# Nanobody side chains against a bacterial DUF3024 protein

The target is a bacterial DUF3024 domain-containing protein.

Target sequence: MALSEFERKRVEKVMEAFMERRRPPAHVRDRLDFVWRLEGQSVSLYEVRPLMDDASRIVENPVFKATFVRKSGRWKLYWQRADLKWHGYDPHPELASLEDVLQVVEKDEYACFFG

Starting nanobody, numbered sequentially along the chain: QVQLVESGGGLVQAGGSLRLSCGASGTISDLFSIGWYRQASGKQRELVASIYNGWYRRYADSVKGRFTISRDNAKNTVYLQMNSLKPEDTAVYYCKALKVTPEDDYEYWGQGTQVTVSS

The predicted pose of the binder on its target:
Amino acid sequence: MALSEFERKRVEKVMEAFMERRRPPAHVRDRLDFVWRLEGQSVSLYEVRPLMDDASRIVENPVFKATFVRKSGRWKLYWQRADLKWHGYDPHPELASLEDVLQVVEKDEYACFFG
Amino acid sequence: QVQLVESGGGLVQAGGSLRLSCGASGTISDLFSIGWYRQASGKQRELVASIYNGWYRRYADSVKGRFTISRDNAKNTVYLQMNSLKPEDTAVYYCKALKVTPEDDYEYWGQGTQVTVSS
């Protein structure tokens, strides 16, 4: 299941703008960086950083996953809990746009996405 | 050349709230991080909450949902809002800033402020 070419280009535009404003400067990216992926209808963001006890090992920690629901035209927002499974984000389980998803995630009102 | 001064500590009953402030002097615009660590008696200093790259926030698991870190750029101040306090939150709380350049890291620490949570 996949997004249309138009939908994919829209996602790429939104996520690249987010990266331009929020990605750390190049000289700190070996300490903290972000990557995003589009897989099917889901956009996900990962924190990239070295392990605390082994700086030579870089890990990607999930921040969020947002899945486009074609029937409603909305985005379902998920976060990963300690069981390493994706759970719906109860304060805002669906949002009208990917931009809205990013605003909610950046605010992180309940400390679910970061940390 | 960053100087950090904490305030707002004190004695509070379990379930109560406190707001810590970290006033910064000197240049902080290029900091990699600024935030809070705590050290309980006989334990190692641990991260509580920090702001990275001016926006990205991290919290220790033990304080998620109860503590909120924020920054007031106009006052050059970082705050830690501490709600639903527990006796295990008792510690000296330190403000810490980290500046990262291509060549070196520079750490700055405040003197600490005591938080005591009584049951």

All structures and binding outcomes here come from computation, not from measurement.

## CDR1, CDR2 and target residues 22 to 32

The nanobody containing p.Phe32Tyr is predicted to bind about as tightly as the starting design. Tyrosine at this CDR1 position lies against target Val28, Arg31 and Leu32, just as phenylalanine does, while binder Val100 loses its packing on target Val28. The added hydroxyl brings no evident benefit, and the swap is not kept.

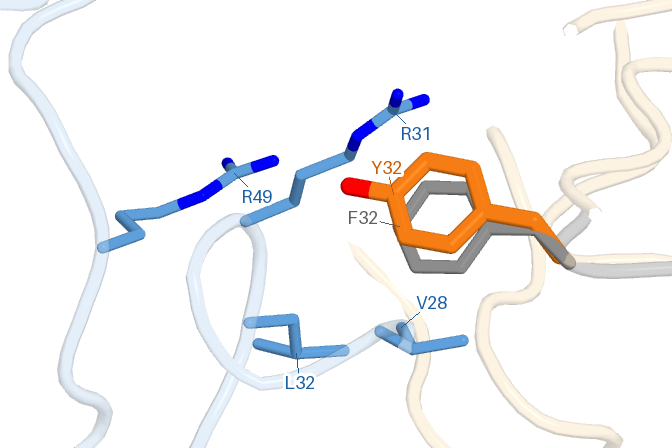
Binder p.Phe32Tyr beside target Val28, Arg31, Leu32 and Arg49, with the old side chain gray, the new one orange and the target blue. The close-ups each come from a single predicted structure, whose polar contacts are dashed; the text counts only contacts that most of the models share.

The mutant carrying p.Phe32Met, p.Asn53Asp and p.Val100Pro is predicted to bind less tightly than the running best, still the starting design. It has no reliable modelled pose, so its contacts cannot be read. Proline lacks the amide hydrogen that binder Val100 may use in its backbone hydrogen bond to target His27, but any of the three swaps could be responsible.

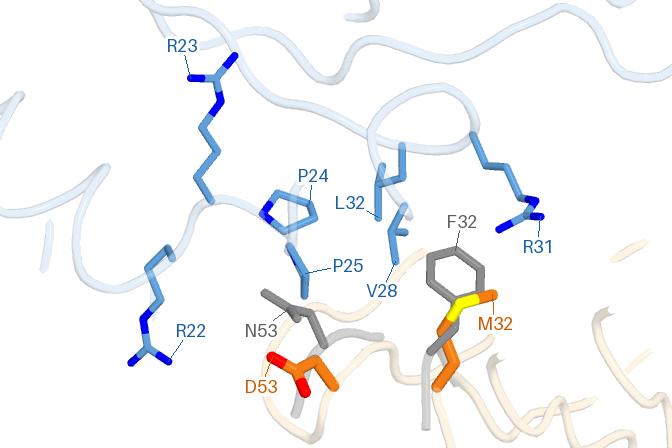
Binder p.Phe32Met and p.Asn53Asp near target Arg22, Pro24, Val28, Arg31 and Leu32.

Think of p.Asn53Leu as a predicted upgrade to binding. The original CDR2 asparagine rests on target Pro24 and hydrogen bonds to the backbone of target Arg22. Leucine keeps only the proline contact, and binder Trp55 also gives up its bond to that backbone. A nonpolar side chain against the proline ring appears to be worth more than these hydrogen bonds. This mutant becomes the running best.

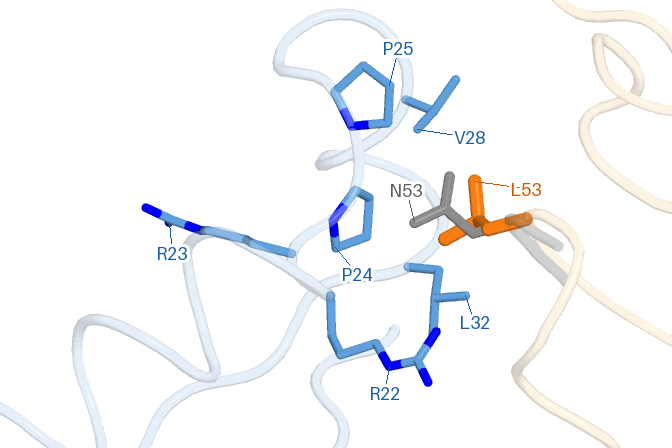
Binder p.Asn53Leu near target Arg22, Pro24, Val28 and Leu32.

The sequence containing p.Leu53Ser is expected to bind more loosely than the running best. No dependable pose emerges. Serine is small and polar, and probably cannot cover target Pro24 as leucine does, so Leu53 stays.

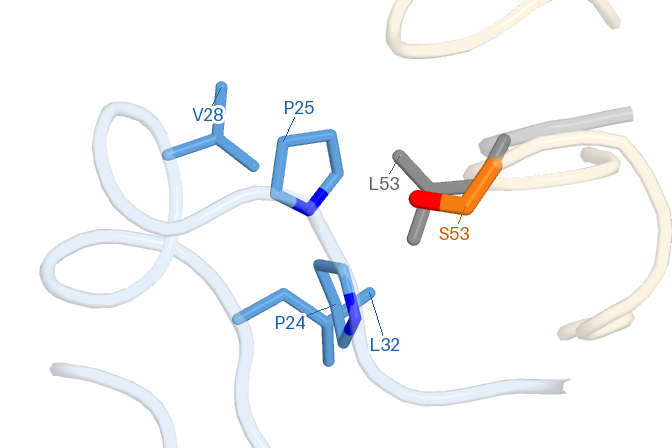
Binder p.Leu53Ser near target Pro24, Pro25, Val28 and Leu32.

## CDR3 and the CDR2 contacts around target Glu47

The complex formed by the p.Val100Ile, p.Thr101Pro and p.Asp105Asn mutant is modelled as about as tight as that of the running best. In CDR3, Ile100 reproduces valine's backbone bond to target His27 and its packing on target Val28 and Arg31. Binder position 101 only grazes target His27 as either residue, and Asn105 replaces a salt bridge to target Arg31 with a hydrogen bond. The swaps may be individually harmless or may offset one another, and the set is not kept.

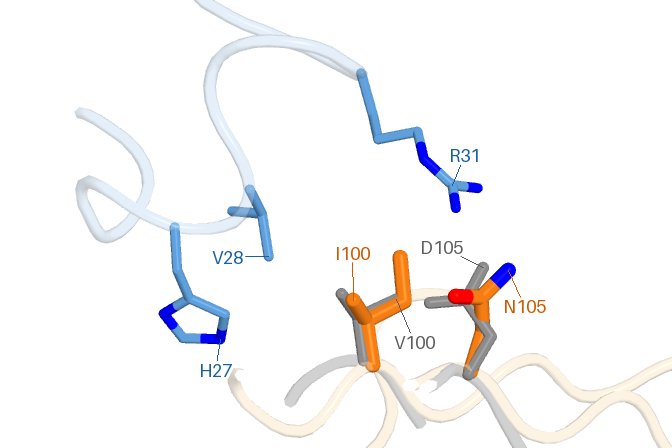
Binder p.Val100Ile and p.Asp105Asn beside target His27, Val28 and Arg31.

Together, p.Arg57Lys and p.Val100Ile amount to a predicted improvement in binding. Binder position 57 remains peripheral, brushing target Asp108 and Phe114 instead of Phe114 and Gly115. Ile100 has the same partners as valine, and binder Trp55 gains packing on target Glu106. Isoleucine may fill its site more fully, but the preceding mutant contains it without a net gain, and neither swap is tested alone. Both enter the running best.

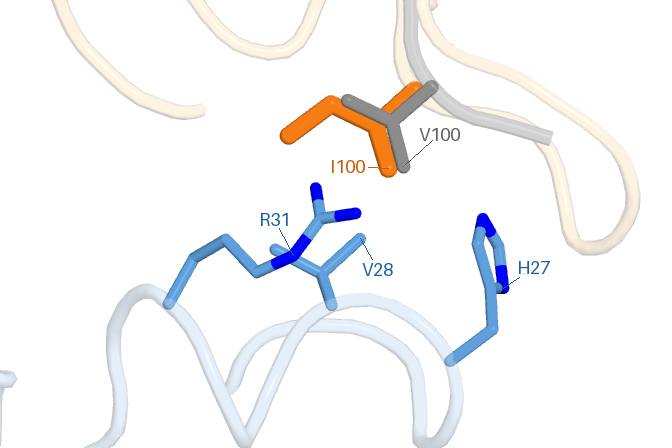
Binder p.Val100Ile beside target His27, Val28 and Arg31.

The sequence containing p.Tyr56Phe is predicted to bind far more tightly than the running best. This CDR2 ring keeps its packing on target Leu32, Phe34 and Phe114 but loses its contact with target Glu47, including the hydrogen bond. Framework Lys64 of the binder also loses a bond to the backbone of target Gly115. Lost contacts do not explain such a gain, although in this background the hydroxyl may cost more to remove from water than its bond repays. Phe56 is carried forward.

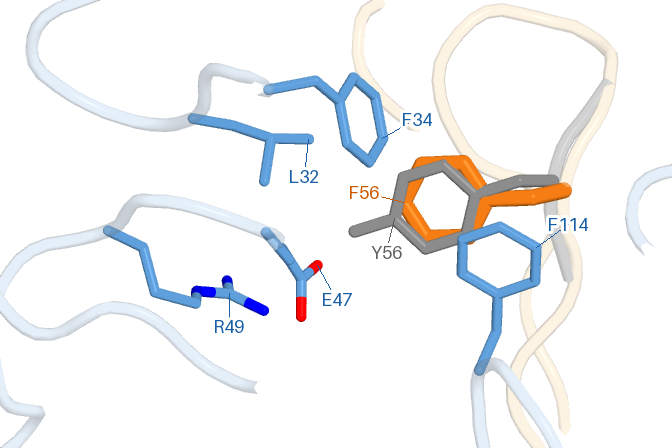
Binder p.Tyr56Phe among target Leu32, Phe34, Glu47, Arg49 and Phe114.

The mutant with p.Lys57Arg, p.Arg58Ala and p.Ile100Val is computed to bind far less tightly than the running best. Binder Arg58 forms a salt bridge with target Glu47 and a hydrogen bond to the backbone of target Phe114, and alanine can make neither. Binder Tyr59 also loses its backbone pairing with target Gly115. New bonds from binder Arg57 and Lys64 to the backbones of target Lys107 and Gly115 do not compensate. Truncating position 58 is a plausible cause, though the mutant also undoes a pair of swaps that helped earlier.

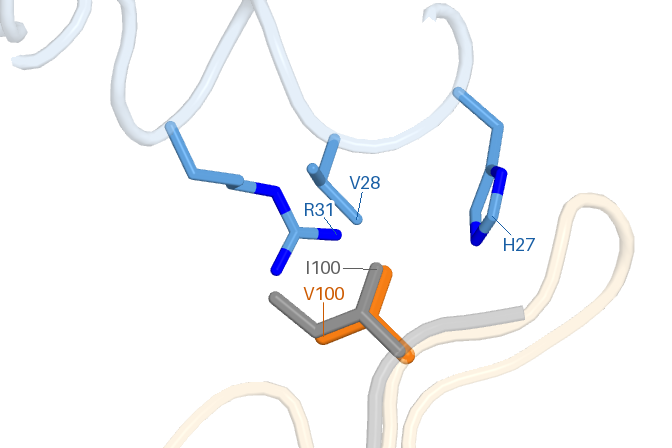
Binder p.Ile100Val beside target His27, Val28 and Arg31.

Think of p.Phe56Tyr, p.Pro102Ser and p.Asp105Ser as a large predicted downgrade. Tyr56 regains its hydrogen bond to target Glu47, but the two CDR3 serines hardly reach the target, giving up the packing on His27 and the salt bridge to Arg31. Binder Arg58 and Tyr59 also lose their bonds to the backbone of target Phe114 and Gly115. The losses span both loops and cannot be assigned to one swap.

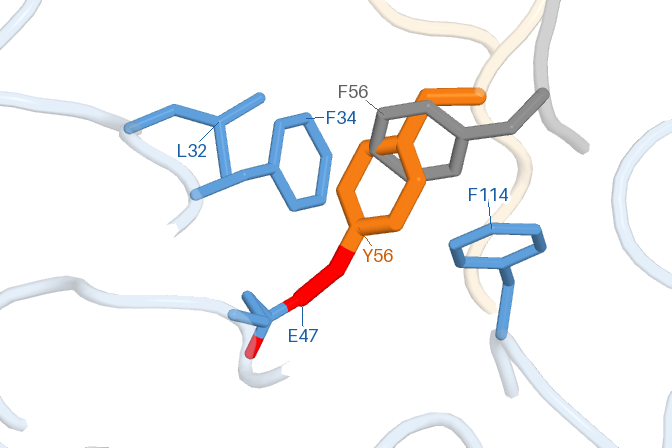
Binder p.Phe56Tyr among target Leu32, Phe34, Glu47 and Phe114.

The sequence containing p.Phe32Val, p.Phe56Tyr and p.Arg58Lys is expected to bind more tightly than the running best. Val32 keeps its contact with target Val28 but not Leu32. Tyr56 trades packing on target Leu32 for packing and hydrogen bonding with Glu47. Lys58 preserves arginine's bonds to target Glu47 and Phe114, and binder Trp55 gains contact with target Phe18. Tyrosine thus returns in an improved design, which suggests that the value of its hydroxyl depends on the surrounding residues. All three swaps are kept, with none individually credited.

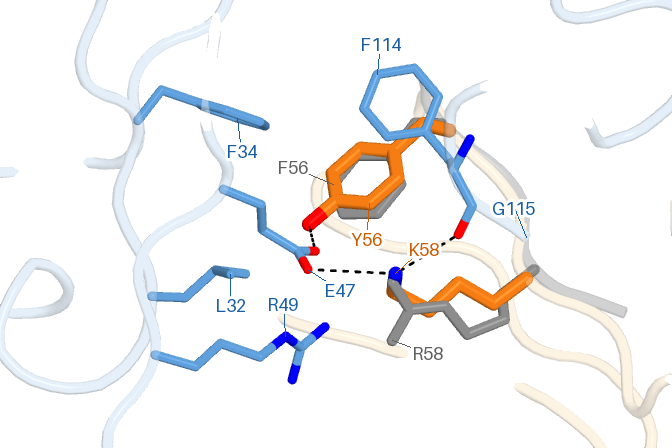
Binder p.Phe56Tyr and p.Arg58Lys near target Phe34, Glu47, Arg49, Phe114 and Gly115.

## CDR2 positions 52 to 58 and their CDR3 companions

The p.Tyr52Asn and p.Thr101Pro mutant is predicted to bind far less tightly than the running best, and it yields no trustworthy pose. The replaced residues make only marginal contact, Tyr52 with target Leu32 and Arg49 and Thr101 with target His27, so contacts do not account for the drop. Because Pro101 appears earlier in a neutral mutant, suspicion leans toward the loss of Tyr52, which may support the shape of CDR2.

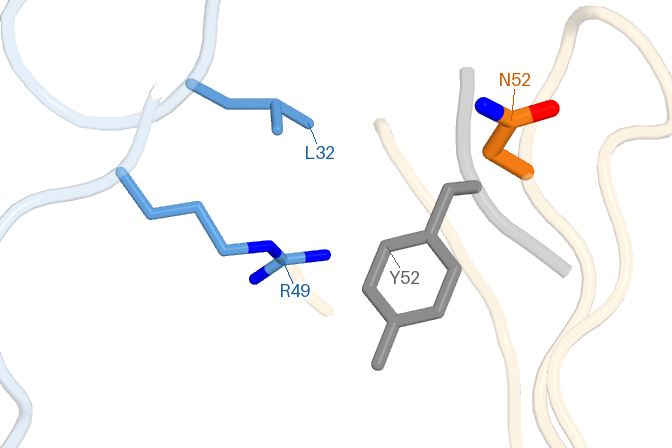
Binder p.Tyr52Asn, laid onto the earlier design's pose, beside target Leu32 and Arg49.

The combination of p.Tyr56Leu, p.Lys57Tyr and p.Asp105Arg is a large predicted setback for binding. Leu56 still meets target Phe34 and Phe114 but not Glu47, and binder Trp55 loses target Phe18. Tyr57 stays as peripheral as lysine. Arg105 packs on target Arg31, but puts a like charge where there was a salt bridge. That repulsion and the missing ring at binder position 56 could both contribute.

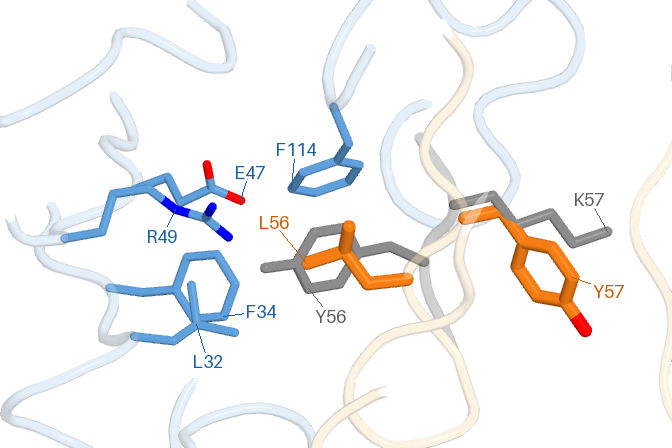
Binder p.Tyr56Leu and p.Lys57Tyr near target Leu32, Phe34, Glu47, Arg49 and Phe114.

The sequence containing p.Tyr52Pro, p.Pro102Arg and p.Asp105Tyr is predicted to bind much more loosely than the running best. Its placement on the target is uncertain. Proline may distort CDR2, while the CDR3 swaps remove the acidic partner of target Arg31 and add a positive charge nearby. These possibilities cannot be separated.

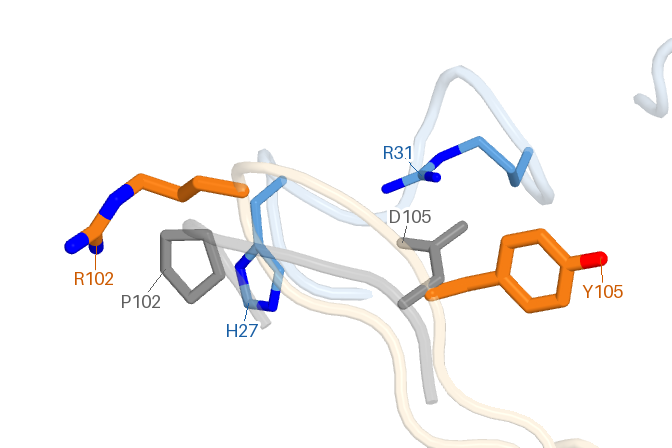
Binder p.Asp105Tyr and p.Pro102Arg, laid onto the earlier design's pose, beside target His27 and Arg31.

The complex between the target and the p.Leu53Tyr mutant is modelled as far weaker than that of the running best. Leucine here packs on target Pro24 and Leu32, and tyrosine extends that to Pro25 and Val28. However, binder Lys64 loses both its packing and its hydrogen bond with target Ala111. The larger ring may shift the nanobody at the expense of this other part of the interface. Taken with asparagine and serine, the result points to a medium-sized nonpolar residue at position 53.

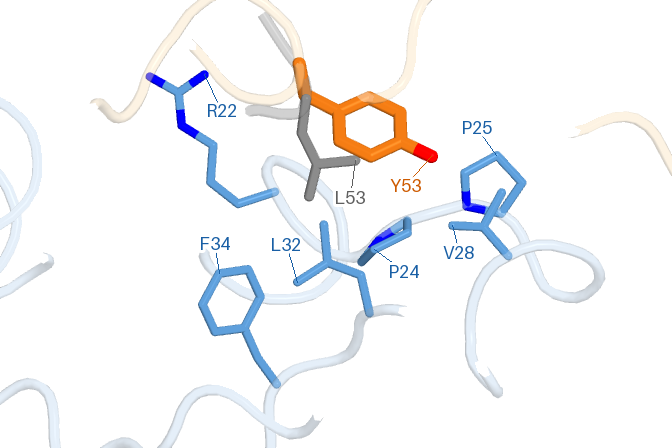
Binder p.Leu53Tyr among target Arg22, Pro24, Pro25, Val28, Leu32 and Phe34.

Think of p.Lys58Ile with p.Ile100Val as a steep predicted downgrade. Ile58 packs on target Arg49 and Gly115 and avoids lysine's like-charge approach to Arg49, but forfeits the bonds to target Glu47 and Phe114. Binder Tyr59 again loses its pairing with target Gly115, and Val100 packs on target His27 instead of Val28 and Arg31. A long, positive side chain at 58 seems worth the nearby repulsion, although both mutants that remove it also carry Val100.

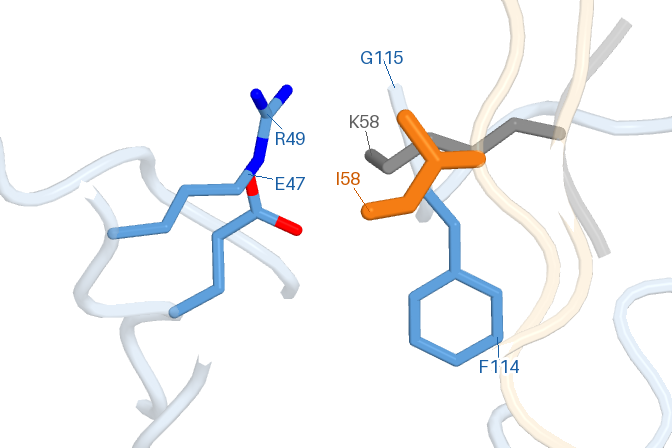
Binder p.Lys58Ile near target Glu47, Arg49, Phe114 and Gly115.

## Target His27, Arg31 and the Phe34 patch

The sequence containing p.Pro102Gln is expected to bind with essentially unchanged tightness. Glutamine lies against target His27 as proline does, and binder Tyr52 picks up packing on target Arg49. The proline ring appears dispensable, but with no gain the running best stands.

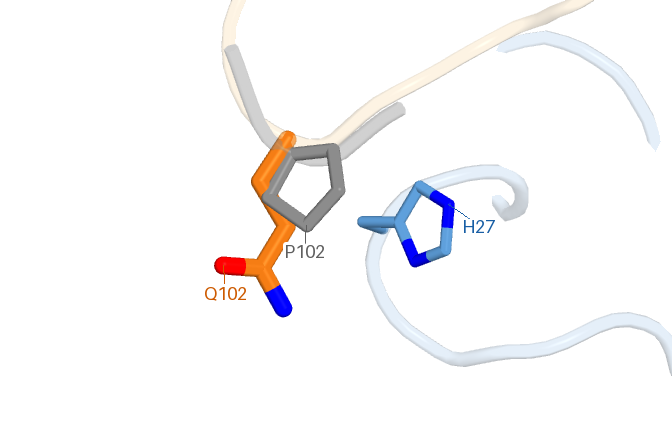
Binder p.Pro102Gln beside target His27.

The p.Pro102Gly mutant is predicted to bind about as tightly as the running best. Packing on target His27 disappears, while the backbones of binder Gly102 and Glu103 form hydrogen bonds to target Arg31. A more flexible loop may exchange one contact for another of similar value. Pro102 is retained.

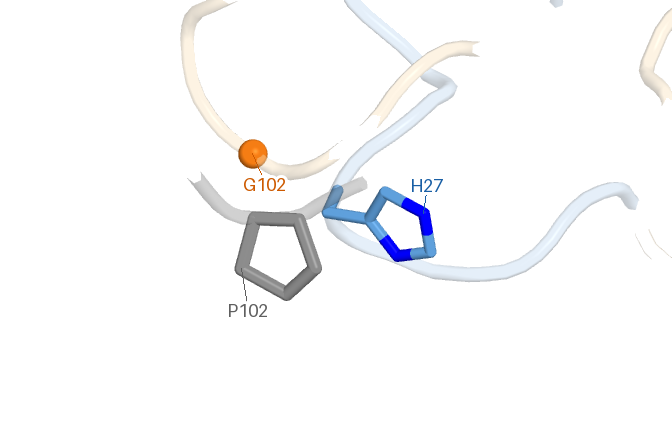
Binder p.Pro102Gly beside target His27.

Together, p.Tyr56Ala and p.Pro102Glu are a predicted downgrade to binding. Ala56 keeps only target Phe114, losing Phe34 and Glu47. Binder Tyr52 takes over a hydrogen bond to target Glu47, but binder Lys58 loses its salt bridge there and Trp55 loses target Phe18. Glu102 still packs on target His27. Given the tolerance of position 102, the missing ring is the likelier cause, though the new charge is not tested alone.

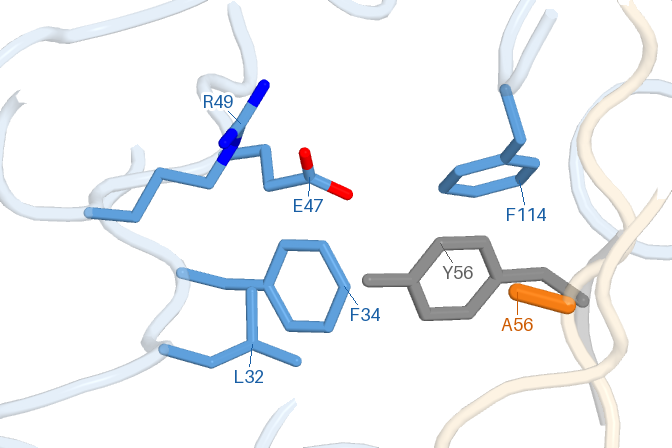
Binder p.Tyr56Ala among target Leu32, Phe34, Glu47, Arg49 and Phe114.

The sequence containing p.Tyr52Leu, p.Tyr56Glu and p.Asp105Gly is predicted to bind far more loosely than the running best, with no credible pose. In the previous arrangement, Glu56 would place a negative charge between target phenylalanines and beside Glu47, and Gly105 could not form the salt bridge to target Arg31. Losing binder Tyr52 may add to the harm.

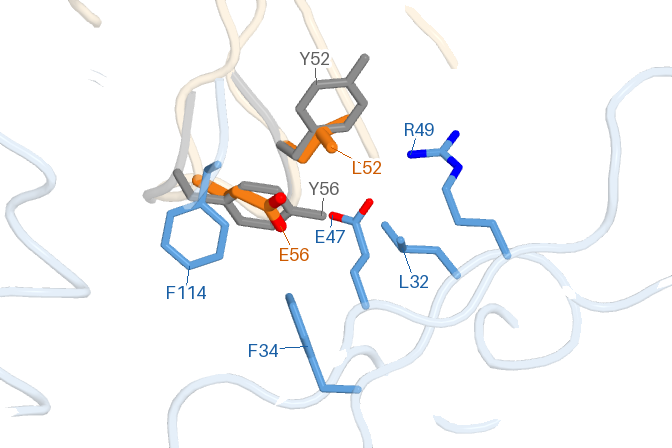
Binder p.Tyr56Glu and p.Tyr52Leu near target Leu32, Phe34, Glu47, Arg49 and Phe114.

## The whole interface

The best design overall carries p.Phe32Val, p.Asn53Leu, p.Arg57Lys, p.Arg58Lys and p.Val100Ile, with position 56 back at tyrosine. It is predicted to bind far more tightly than the starting nanobody, and its interface is modelled with confidence.

Final sequence: QVQLVESGGGLVQAGGSLRLSCGASGTISDLVSIGWYRQASGKQRELVASIYLGWYKKYADSVKGRFTISRDNAKNTVYLQMNSLKPEDTAVYYCKALKITPEDDYEYWGQGTQVTVSS

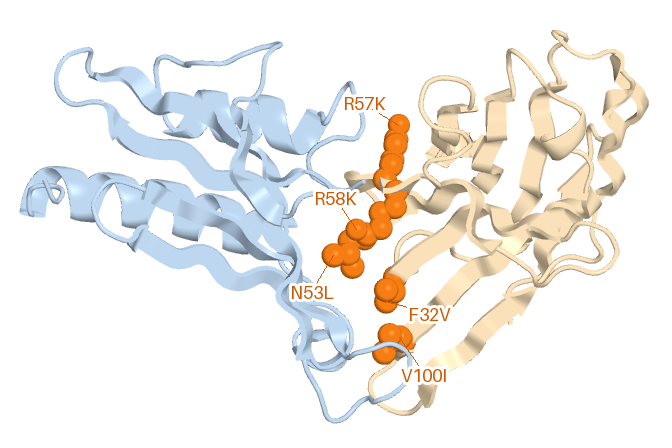
The whole final complex, with the target pale blue, the binder pale orange and side chains that differ from the start as orange spheres.

The predictions favor a nonpolar CDR2 surface with polar anchors beside it. Binder position 53 is best served by leucine against target Pro24 and Leu32. Position 56 favors an aromatic ring against target Phe34 and Phe114, either phenylalanine or tyrosine depending on its neighbors. Position 58 appears to need lysine or arginine to reach target Glu47 and the Phe114 backbone. Binder Trp55, which spans target Phe18, Arg22, Phe34, Glu106 and Phe114, is never varied, nor are binder Tyr59 and Lys64, which hold the target's Ala111 to Gly115 segment.

Around target Val28, the favored design uses valine at binder position 32 and isoleucine at 100, whose backbone bonds to target His27. Aspartate at 105 complements target Arg31, and asparagine is tolerated there in one combination. Position 102 accepts proline, glutamine or glycine.

The predictions argue against serine or a bulky ring at binder position 53. On the less certain evidence of combined swaps, they also disfavor replacing Tyr52, removing the ring at 56 or the positive charge at 58, and setting a positive residue against target Arg31. Additional contacts or hydrogen bonds alone do not reliably improve predicted binding to this target.